The chemical problem at this site is how to cover a mixed surface. On the target, the bacterial enzyme cyclic pyranopterin monophosphate synthase, the edge of a β-sheet offers backbone hydrogen bonds, a neighbouring helix exposes greasy side chains, and polar and charged groups are scattered around both. The binder is an 84-residue minibinder. Every structure here is predicted, and every verdict on binding comes from a computed assessment of the interface, with nothing measured.

Target sequence: MLSHIDQNNQPTMVDVSQKKVTVRTAHARTLIVVPSAVLELLEDGEVQSKKGPVFQTASLAGVMGSKKTSELIPLCHPIALEDCQVNITVNENRQIQIDCLVKTSHKTGVEMEALTGATVAALTVYDMCKAVSHEIEIRETRLIEKTGGKRDYRADGA

Starting binder sequence: GKMKLEVKVRAIELNGEVAGLFKIYDEDSDEYLMNAIQLKEGETIEELLAELQENPDEVVEKVAQVTGRDPDDIEIESFSIEEN

The two are predicted to dock like this:
Amino acid sequence: MLSHIDQNNQPTMVDVSQKKVTVRTAHARTLIVVPSAVLELLEDGEVQSKKGPVFQTASLAGVMGSKKTSELIPLCHPIALEDCQVNITVNENRQIQIDCLVKTSHKTGVEMEALTGATVAALTVYDMCKAVSHEIEIRETRLIEKTGGKRDYRADGA
Amino acid sequence: GKMKLEVKVRAIELNGEVAGLFKIYDEDSDEYLMNAIQLKEGETIEELLAELQENPDEVVEKVAQVTGRDPDDIEIESFSIEEN
């Protein structure tokens, strides 16, 4: 039986009252493919747009989005994050790479907070670069690693 | 060699909230990494910087996670506050 479904086949939040508080971490990654015209604006680790610095703005939007996960994902518990970091770079494949790393002490994991942060940052990159081109693709958003719960997870090749 | 990092921190305001935004610069590769750290209630930028200076291993671990490099190959050269 799925843990988010009650006996009437209705959505419900997972009961965590019996779990202990542990240090929980999660790392999520998003890759964005952009036209070369966007990458030509890269200077000193930042893409400057008419709306301002893209990477700085998107990283902060990701942090703010991560903090609002329970407002967006209905069955997630509200969680006060102790640390949230969003890193945005251009990788070896000329893709914009977003890494969201989250840490807290809580009874439940923070993988959804990491995924939300990466996703909101990606949408912000799209929004700030769309005046250059709408040929921006948010490709893969995935969990790279989580720790501190029942079982740890690490993606292959991470 | 070692990846030698400069850590620069500044405060910005987004939607009425204040957050510390920091960049990490690797001099050898001439590459910037950009990060944001949530300020805890009651913390200032100065307190955040002091914590990073006292616990550089946390910064090193996060950089190692993102880049895939060995933590033993990463060194923090400096910390500074960047003014707007």
């Amino acid at each position: 039986m799925l843990s988010h479904i009650d006996q009437n086949n209705q959505p419900t939040m997972v009961d965590v009252s019996q779990k202990k508080v542990t240090v929980r971490t999660a790392h999520a990654r998003t890759l964005i493919v952009v036209p070369s015209a966007v990458l030509e604006l890269l200077e000193d680790g930042e893409v400057q747009s008419k709306k301002g610095p893209v990477f700085q703005t998107a990283s902060l939007a990701g942090v703010m989005g991560s903090k609002k996960t329970s407002e967006l994902i209905p069955l997630c518990h509200p969680i006060a994050l102790e640390d949230c970091q969003v890193n945005i770079t251009v990788n070896e494949n000329r893709q914009i790479q977003i890494d969201c790393l989250v840490k807290t002490s809580h009874k439940t994991g923070v993988e959804m907070e990491a995924l939300t942060g990466a996703t909101v940052a990606a949408l912000t990159v799209y929004d700030m670069c769309k005046a250059v081109s709408h040929e921006i693709e948010i490709r893969e958003t995935r969990l790279i690693e989580k720790t501190g719960g029942k079982r740890d997870y690490r993606a292959d090749g991470a | 060699g070692k990846m030698k990092l400069e850590v620069k921190v500044r405060a910005i305001e987004l939607n009425g909230e204040v957050a510390g935004l920091f960049k990490i610069y690797d001099e050898d590769s001439d590459e910037y990494l950009m990060n944001a750290i949530q300020l805890k209630e009651g913390e200032t930028i100065e307190e955040l910087l002091a914590e990073l200076q006292e616990n550089p291993d946390e910064v090193v671990e996060k950089v190692a996670q993102v880049t895939g490099r060995d933590p033993d190959d990463i060194e923090i050269e400096s910390f500074s506050i960047e003014e707007n």

In the starting model, the binder's third strand pairs with the target's sheet, Met34 and Ala36 making backbone hydrogen bonds with target Ile88 and Val86. The binder's first two strands lie against the target helix that carries Gln56, Leu60, Met64 and Lys67, while its second helix rests on the face of the sheet. Each step applies a mutation to the running best and is compared with it.

Step 1 is p.Lys62Met, and computed binding goes down. Binder Lys62, in the second helix, forms a salt bridge with target Asp83 and lies against Gln85. Methionine keeps a long, flexible chain but has no charge, and the prediction no longer settles on a reliable complex. The starting design may depend on that salt bridge to hold its position. Lysine stays.

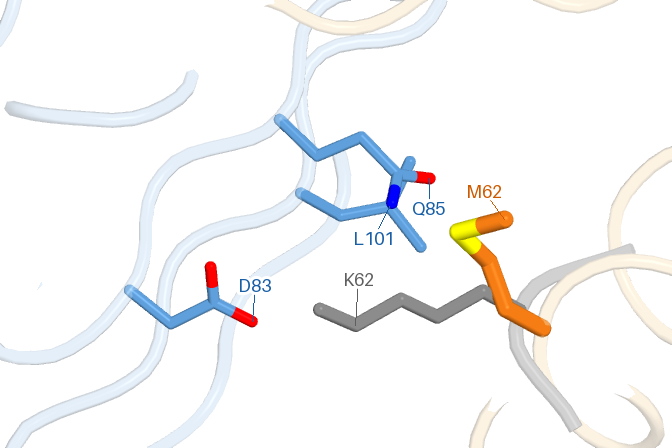
Binder p.Lys62Met laid onto the earlier pose near target Asp83, Gln85 and Leu101, with the old side chain gray, the new one orange and target residues blue. Only one of the repeated predictions is pictured each time, with dashes for its possible hydrogen bonds; a bond that most other predictions lack is treated as absent in the text.

With p.Ile12Thr in step 2, computed binding falls sharply. Ile12, on the binder's first strand, presses against target Leu60. Threonine is also branched at the β-carbon, but it is smaller and brings a hydroxyl to a hydrocarbon partner. The variant cannot be placed with confidence, which suggests that the match of greasy surfaces matters here. Isoleucine is retained.

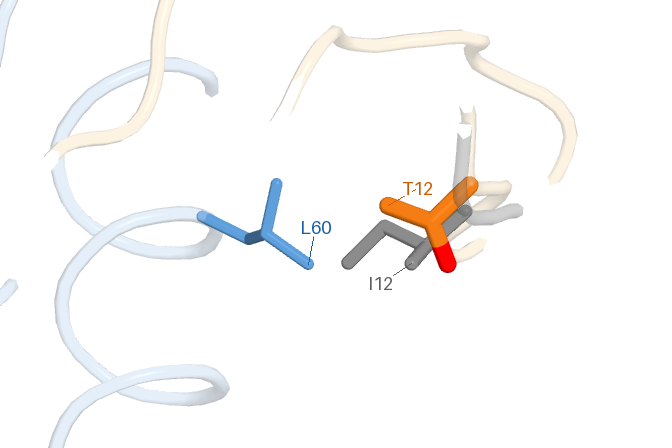
Binder p.Ile12Thr beside target Leu60.

Step 3, p.Lys62Ile, lowers computed binding. The binder gives up its salt bridge to target Asp83 for a short, branched hydrocarbon, and its placement becomes uncertain. As with methionine, the missing charge is a plausible cause in this background. The running best is unchanged.

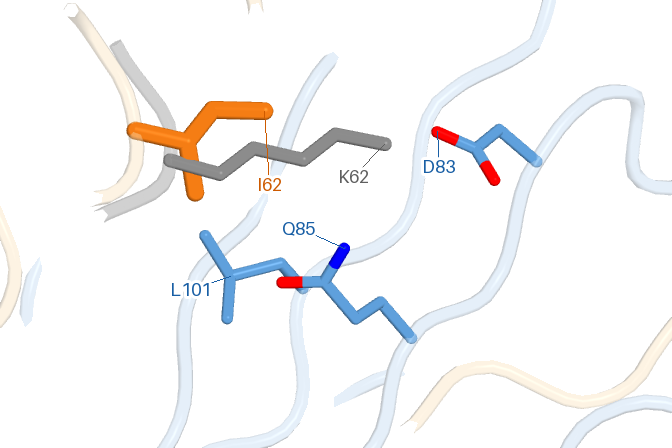
Binder p.Lys62Ile laid onto the earlier pose, with target Asp83, Gln85 and Leu101.

In step 4, p.Leu21Tyr takes computed binding down a long way. Binder Leu21, on the second strand, sits against Gln56 of the target helix. Tyrosine asks the same space to hold a rigid ring and a hydroxyl. Crowding is a reasonable guess, although there is no trustworthy pose in which to check it. The mutation is dropped.

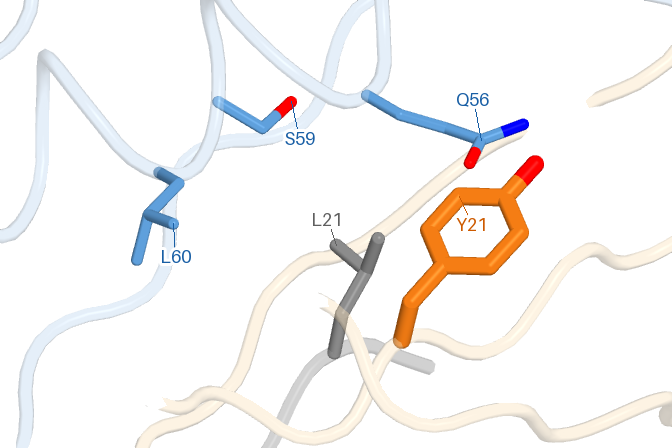
Binder p.Leu21Tyr near target Gln56, Ser59 and Leu60.

Step 5 makes p.Lys23Leu, and computed binding drops steeply. Lys23, also on the binder's second strand, has no consistent contact with the target at this stage, yet the leucine variant yields no dependable complex. The contacts do not explain the loss. Lysine remains.

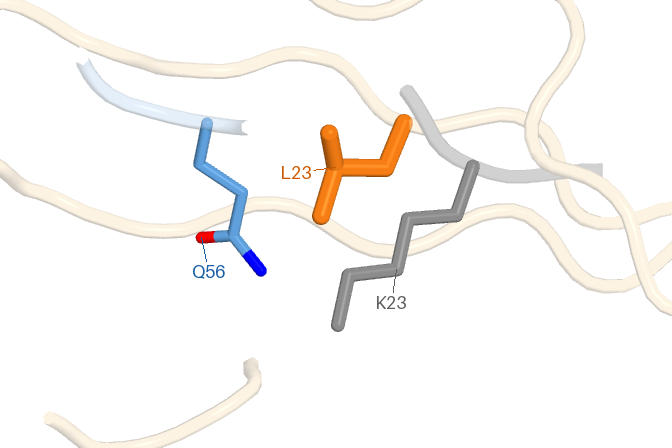
Binder p.Lys23Leu with target Gln56.

For p.Lys62Glu, step 6, computed binding is far lower. The binder now puts a negative charge where lysine pairs with target Asp83, and no convincing pose emerges. Turning an attraction into a repulsion would explain why this costs more than either neutral replacement. The starting design is still the running best.

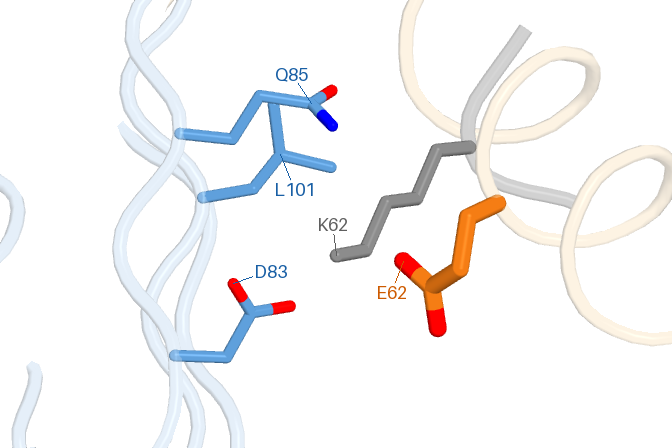
Binder p.Lys62Glu laid onto the earlier pose, near target Asp83, Gln85 and Leu101.

Step 7 brings p.Asn35Leu and a large fall in computed binding. Asn35 lies in the middle of the binder's pairing strand, against target Gln85 and Asn87. Leucine is similar in size but cannot offer side-chain hydrogen bonds, so it may be a poor neighbour for these amides. The variant's position on the target is unresolved, and asparagine is kept.

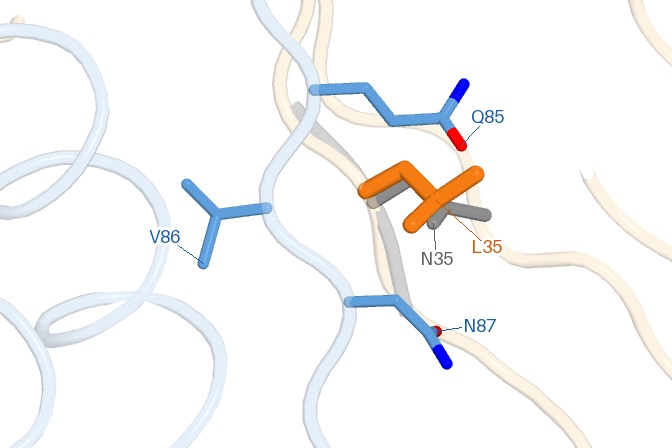
Binder p.Asn35Leu with target Gln85, Val86 and Asn87.

At step 8, p.Gln65Arg, computed binding goes up. Gln65, in the binder's second helix, rests on target Leu101. Arginine preserves that contact, extends to His27 and forms a salt bridge with Glu145. Its chemistry seems well suited to the spot, with a hydrocarbon stem for the leucine and a positive tip for the carboxylate beyond. Elsewhere, binder Ile37 comes against target Gln85, and the backbone of binder Val66 gains a hydrogen bond to target Gln97. The Arg65 design becomes the running best.

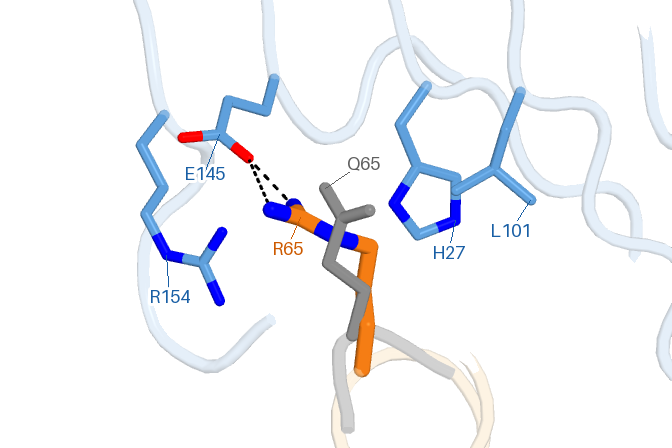
Binder p.Gln65Arg among target His27, Leu101, Glu145 and Arg154.

Step 9, p.Arg65Thr, sends computed binding down. Threonine only grazes target His27, Arg29 and Leu101, and the salt bridge with Glu145 is gone. Taken with the glutamine result, this suggests that binder position 65 benefits from both reach and positive charge. Arginine is carried forward.

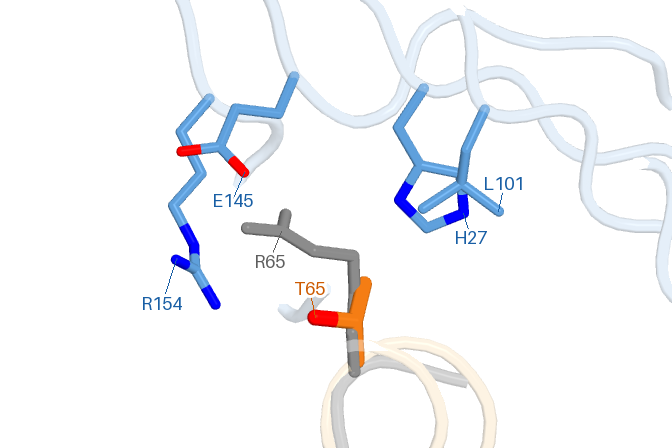
Binder p.Arg65Thr with target His27, Leu101, Glu145 and Arg154.

Step 10 applies p.Lys62Met to the Arg65 design, and computed binding rises greatly. In this background binder Lys62 has already lost its salt bridge to target Asp83 and merely brushes Gln85. Methionine makes only light contact itself, with Gln85, Asn87 and Leu101. Further away, binder Lys23 now lies against target Asp44 and hydrogen bonds to its backbone, and binder Gln38 gains a hydrogen bond to the backbone of Cys84. Binder Leu33 leaves target Thr89, and binder Arg65 leaves His27.

The same mutation lowered computed binding in step 1, and Arg65 is the only difference in sequence. A likely reading is that once the lysine has no charged partner, a neutral chain is easier to accommodate and lets the interface settle. Met62 joins the running best.

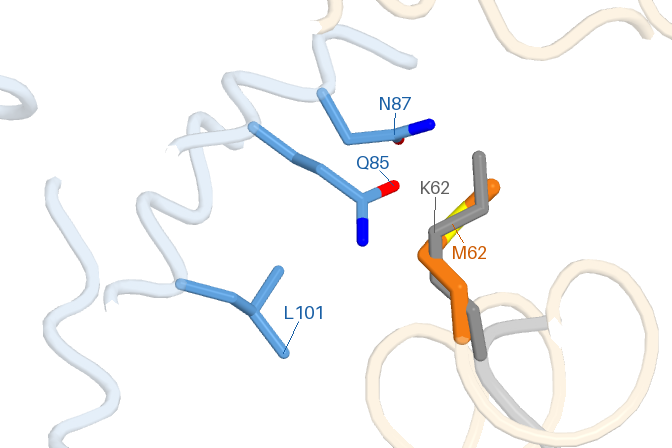
Binder p.Lys62Met near target Gln85, Asn87 and Leu101.

Computed binding goes down heavily in step 11, with p.Ile12Trp. Binder Ile12 by now touches both Gln56 and Leu60 on the target helix, whereas tryptophan holds only Leu60. Binder Gln38 gains contact with target Lys67 but loses its side-chain bond to the Cys84 backbone, and binder Lys23 lets go of Asp44. The bulky indole may shift the binder enough to disturb distant contacts. Ile12 stays.

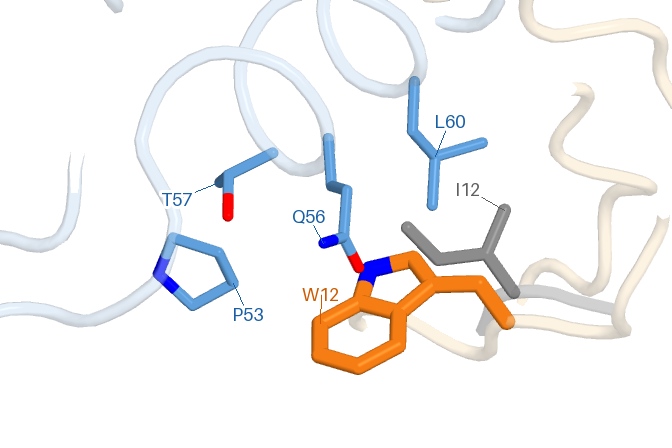
Binder p.Ile12Trp with target Pro53, Gln56, Thr57 and Leu60.

Step 12 is p.Glu31Asp, which leaves computed binding about level. Glu31, on the binder's third strand, makes only glancing contact with target Val90, and the shorter aspartate has no persistent partner. Binder Lys23 also stops lying against target Asp44, at no evident cost. Position 31 appears peripheral, at least for a change that preserves charge. The running best keeps glutamate.

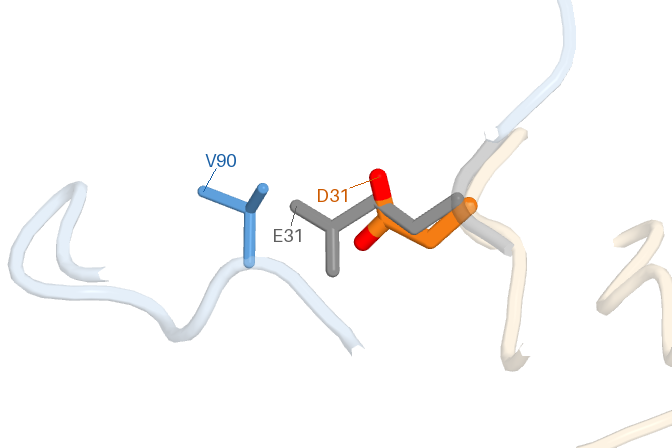
Binder p.Glu31Asp near target Val90.

After p.Ile12Leu in step 13, computed binding is essentially unchanged. Leucine meets target Gln56 and Leu60 just as isoleucine does, though binder Leu14 loses contact with Leu60 and binder Gln38 loses its side-chain bond to the Cys84 backbone. Set beside threonine and tryptophan, this points to a need for a medium-sized aliphatic residue, with some freedom in branching. With no gain, the mutation is not adopted.

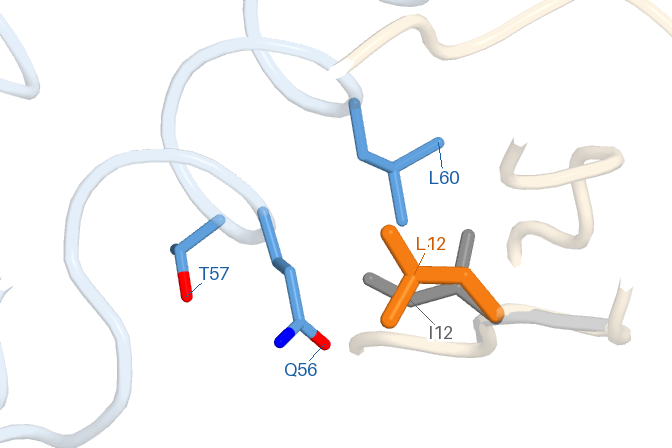
Binder p.Ile12Leu with target Gln56, Thr57 and Leu60.

In step 14, p.Leu33Val produces a steep decline in computed binding. Leu33, on the binder's pairing strand, rests against target Asn87, while the shorter valine just skims Asn87, Ile88 and Thr89. The backbone of neighbouring binder Tyr32 loses its hydrogen bond to Thr89, and binder Lys23 parts from Asp44, although binder Arg65 regains target His27. Valine generally suits β-strands, so the trouble is more probably a lack of reach that loosens this end of the interface. Leucine is retained.

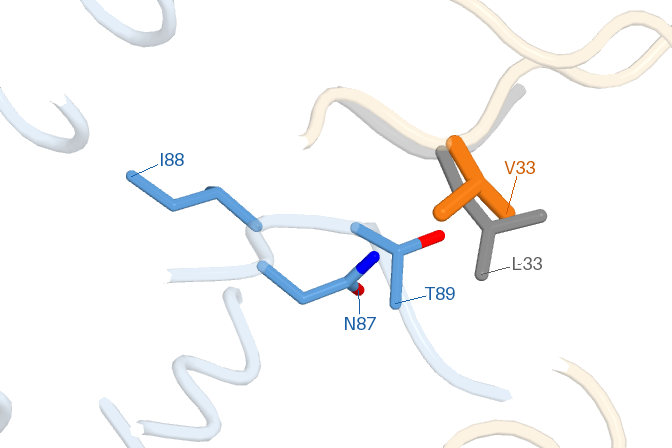
Binder p.Leu33Val with target Asn87, Ile88 and Thr89.

Step 15, p.Gln38Arg, pulls computed binding far down. Gln38 sits in the binder loop just after the pairing strand. It hydrogen bonds to the backbone of target Leu81 and Cys84, lies against Cys84, and pairs with that residue backbone to backbone. With arginine the model finds no secure placement. A longer side chain probably cannot reproduce the amide's geometry, and its positive charge could also be unwelcome near target Lys67. Glutamine stays.

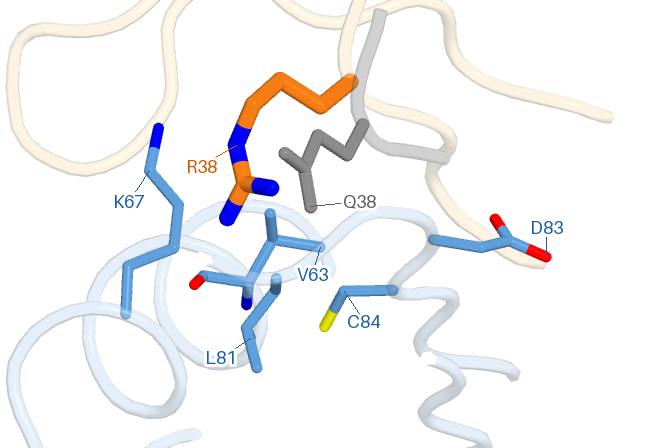
Binder p.Gln38Arg laid onto the earlier pose, with target Val63, Lys67, Leu81, Asp83 and Cys84.

With step 16, p.Phe22Leu, computed binding goes up. Neither phenylalanine nor leucine at this position on the binder's second strand has a lasting contact with the target. The only contact changes are losses: binder Leu14 no longer rests on target Leu60, nor binder Lys23 on Asp44, although the lysine keeps its hydrogen bond. These do not account for the gain, and an effect through the binder's own packing is only a conjecture. Leu22 is carried forward.

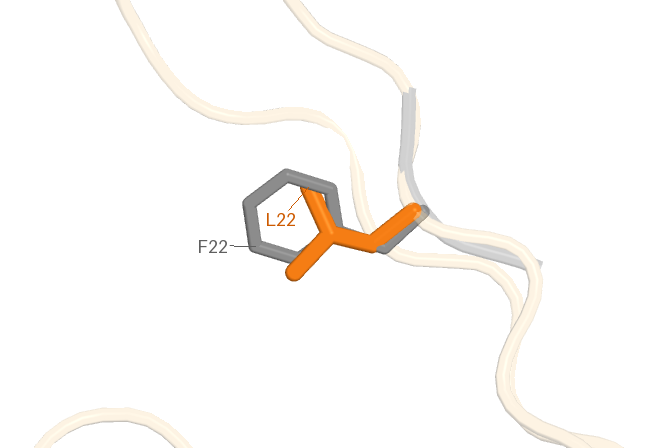
Binder p.Phe22Leu, with no target residue close enough to be drawn.

The best design overall is p.Phe22Leu/p.Lys62Met/p.Gln65Arg. Its computed binding is far above that of the start, and its interface is predicted with confidence.

Final binder sequence: GKMKLEVKVRAIELNGEVAGLLKIYDEDSDEYLMNAIQLKEGETIEELLAELQENPDEVVEMVARVTGRDPDDIEIESFSIEEN

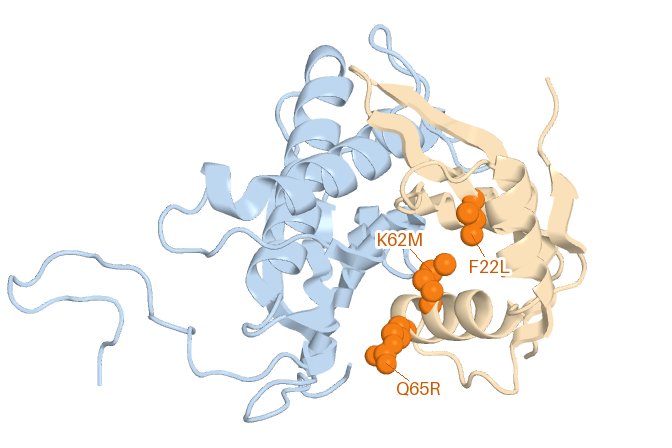
The whole final complex, with the target pale blue, the binder pale orange and side chains that differ from the start shown as orange spheres.

For this target, the predictions favor a binder that extends the β-sheet. Binder Tyr32, Met34, Ala36 and Gln38 make backbone hydrogen bonds along target Thr89, Ile88, Val86 and Cys84. Along that stretch the models prefer leucine's reach at position 33, a small amide at 35 beside target Asn87, and glutamine at 38 to meet the backbone of Leu81 and Cys84. Against the target helix they favor isoleucine or leucine at 12 for Leu60, and leucine at 21 for Gln56. Binder Arg10 and Glu17, never varied, add a hydrogen bond to Gln56 and a salt bridge to Lys67, and binder Lys23 reaches the backbone of target Asp44.

On the face of the sheet, the predictions favor a long, positive side chain at 65 that crosses target Leu101 to Glu145, despite the like charge of Arg154 nearby. Position 62 depends on context: lysine is preferred while it pairs with target Asp83, and methionine once Arg65 is present and that pair has gone. Leucine is preferred to phenylalanine at 22, away from the target. The predictions argue against large aromatics at 12 or 21, a small polar residue at 12, shorter chains at 33 or 65, leucine at 23 or 35, arginine at 38, and a negative charge at 62 facing Asp83.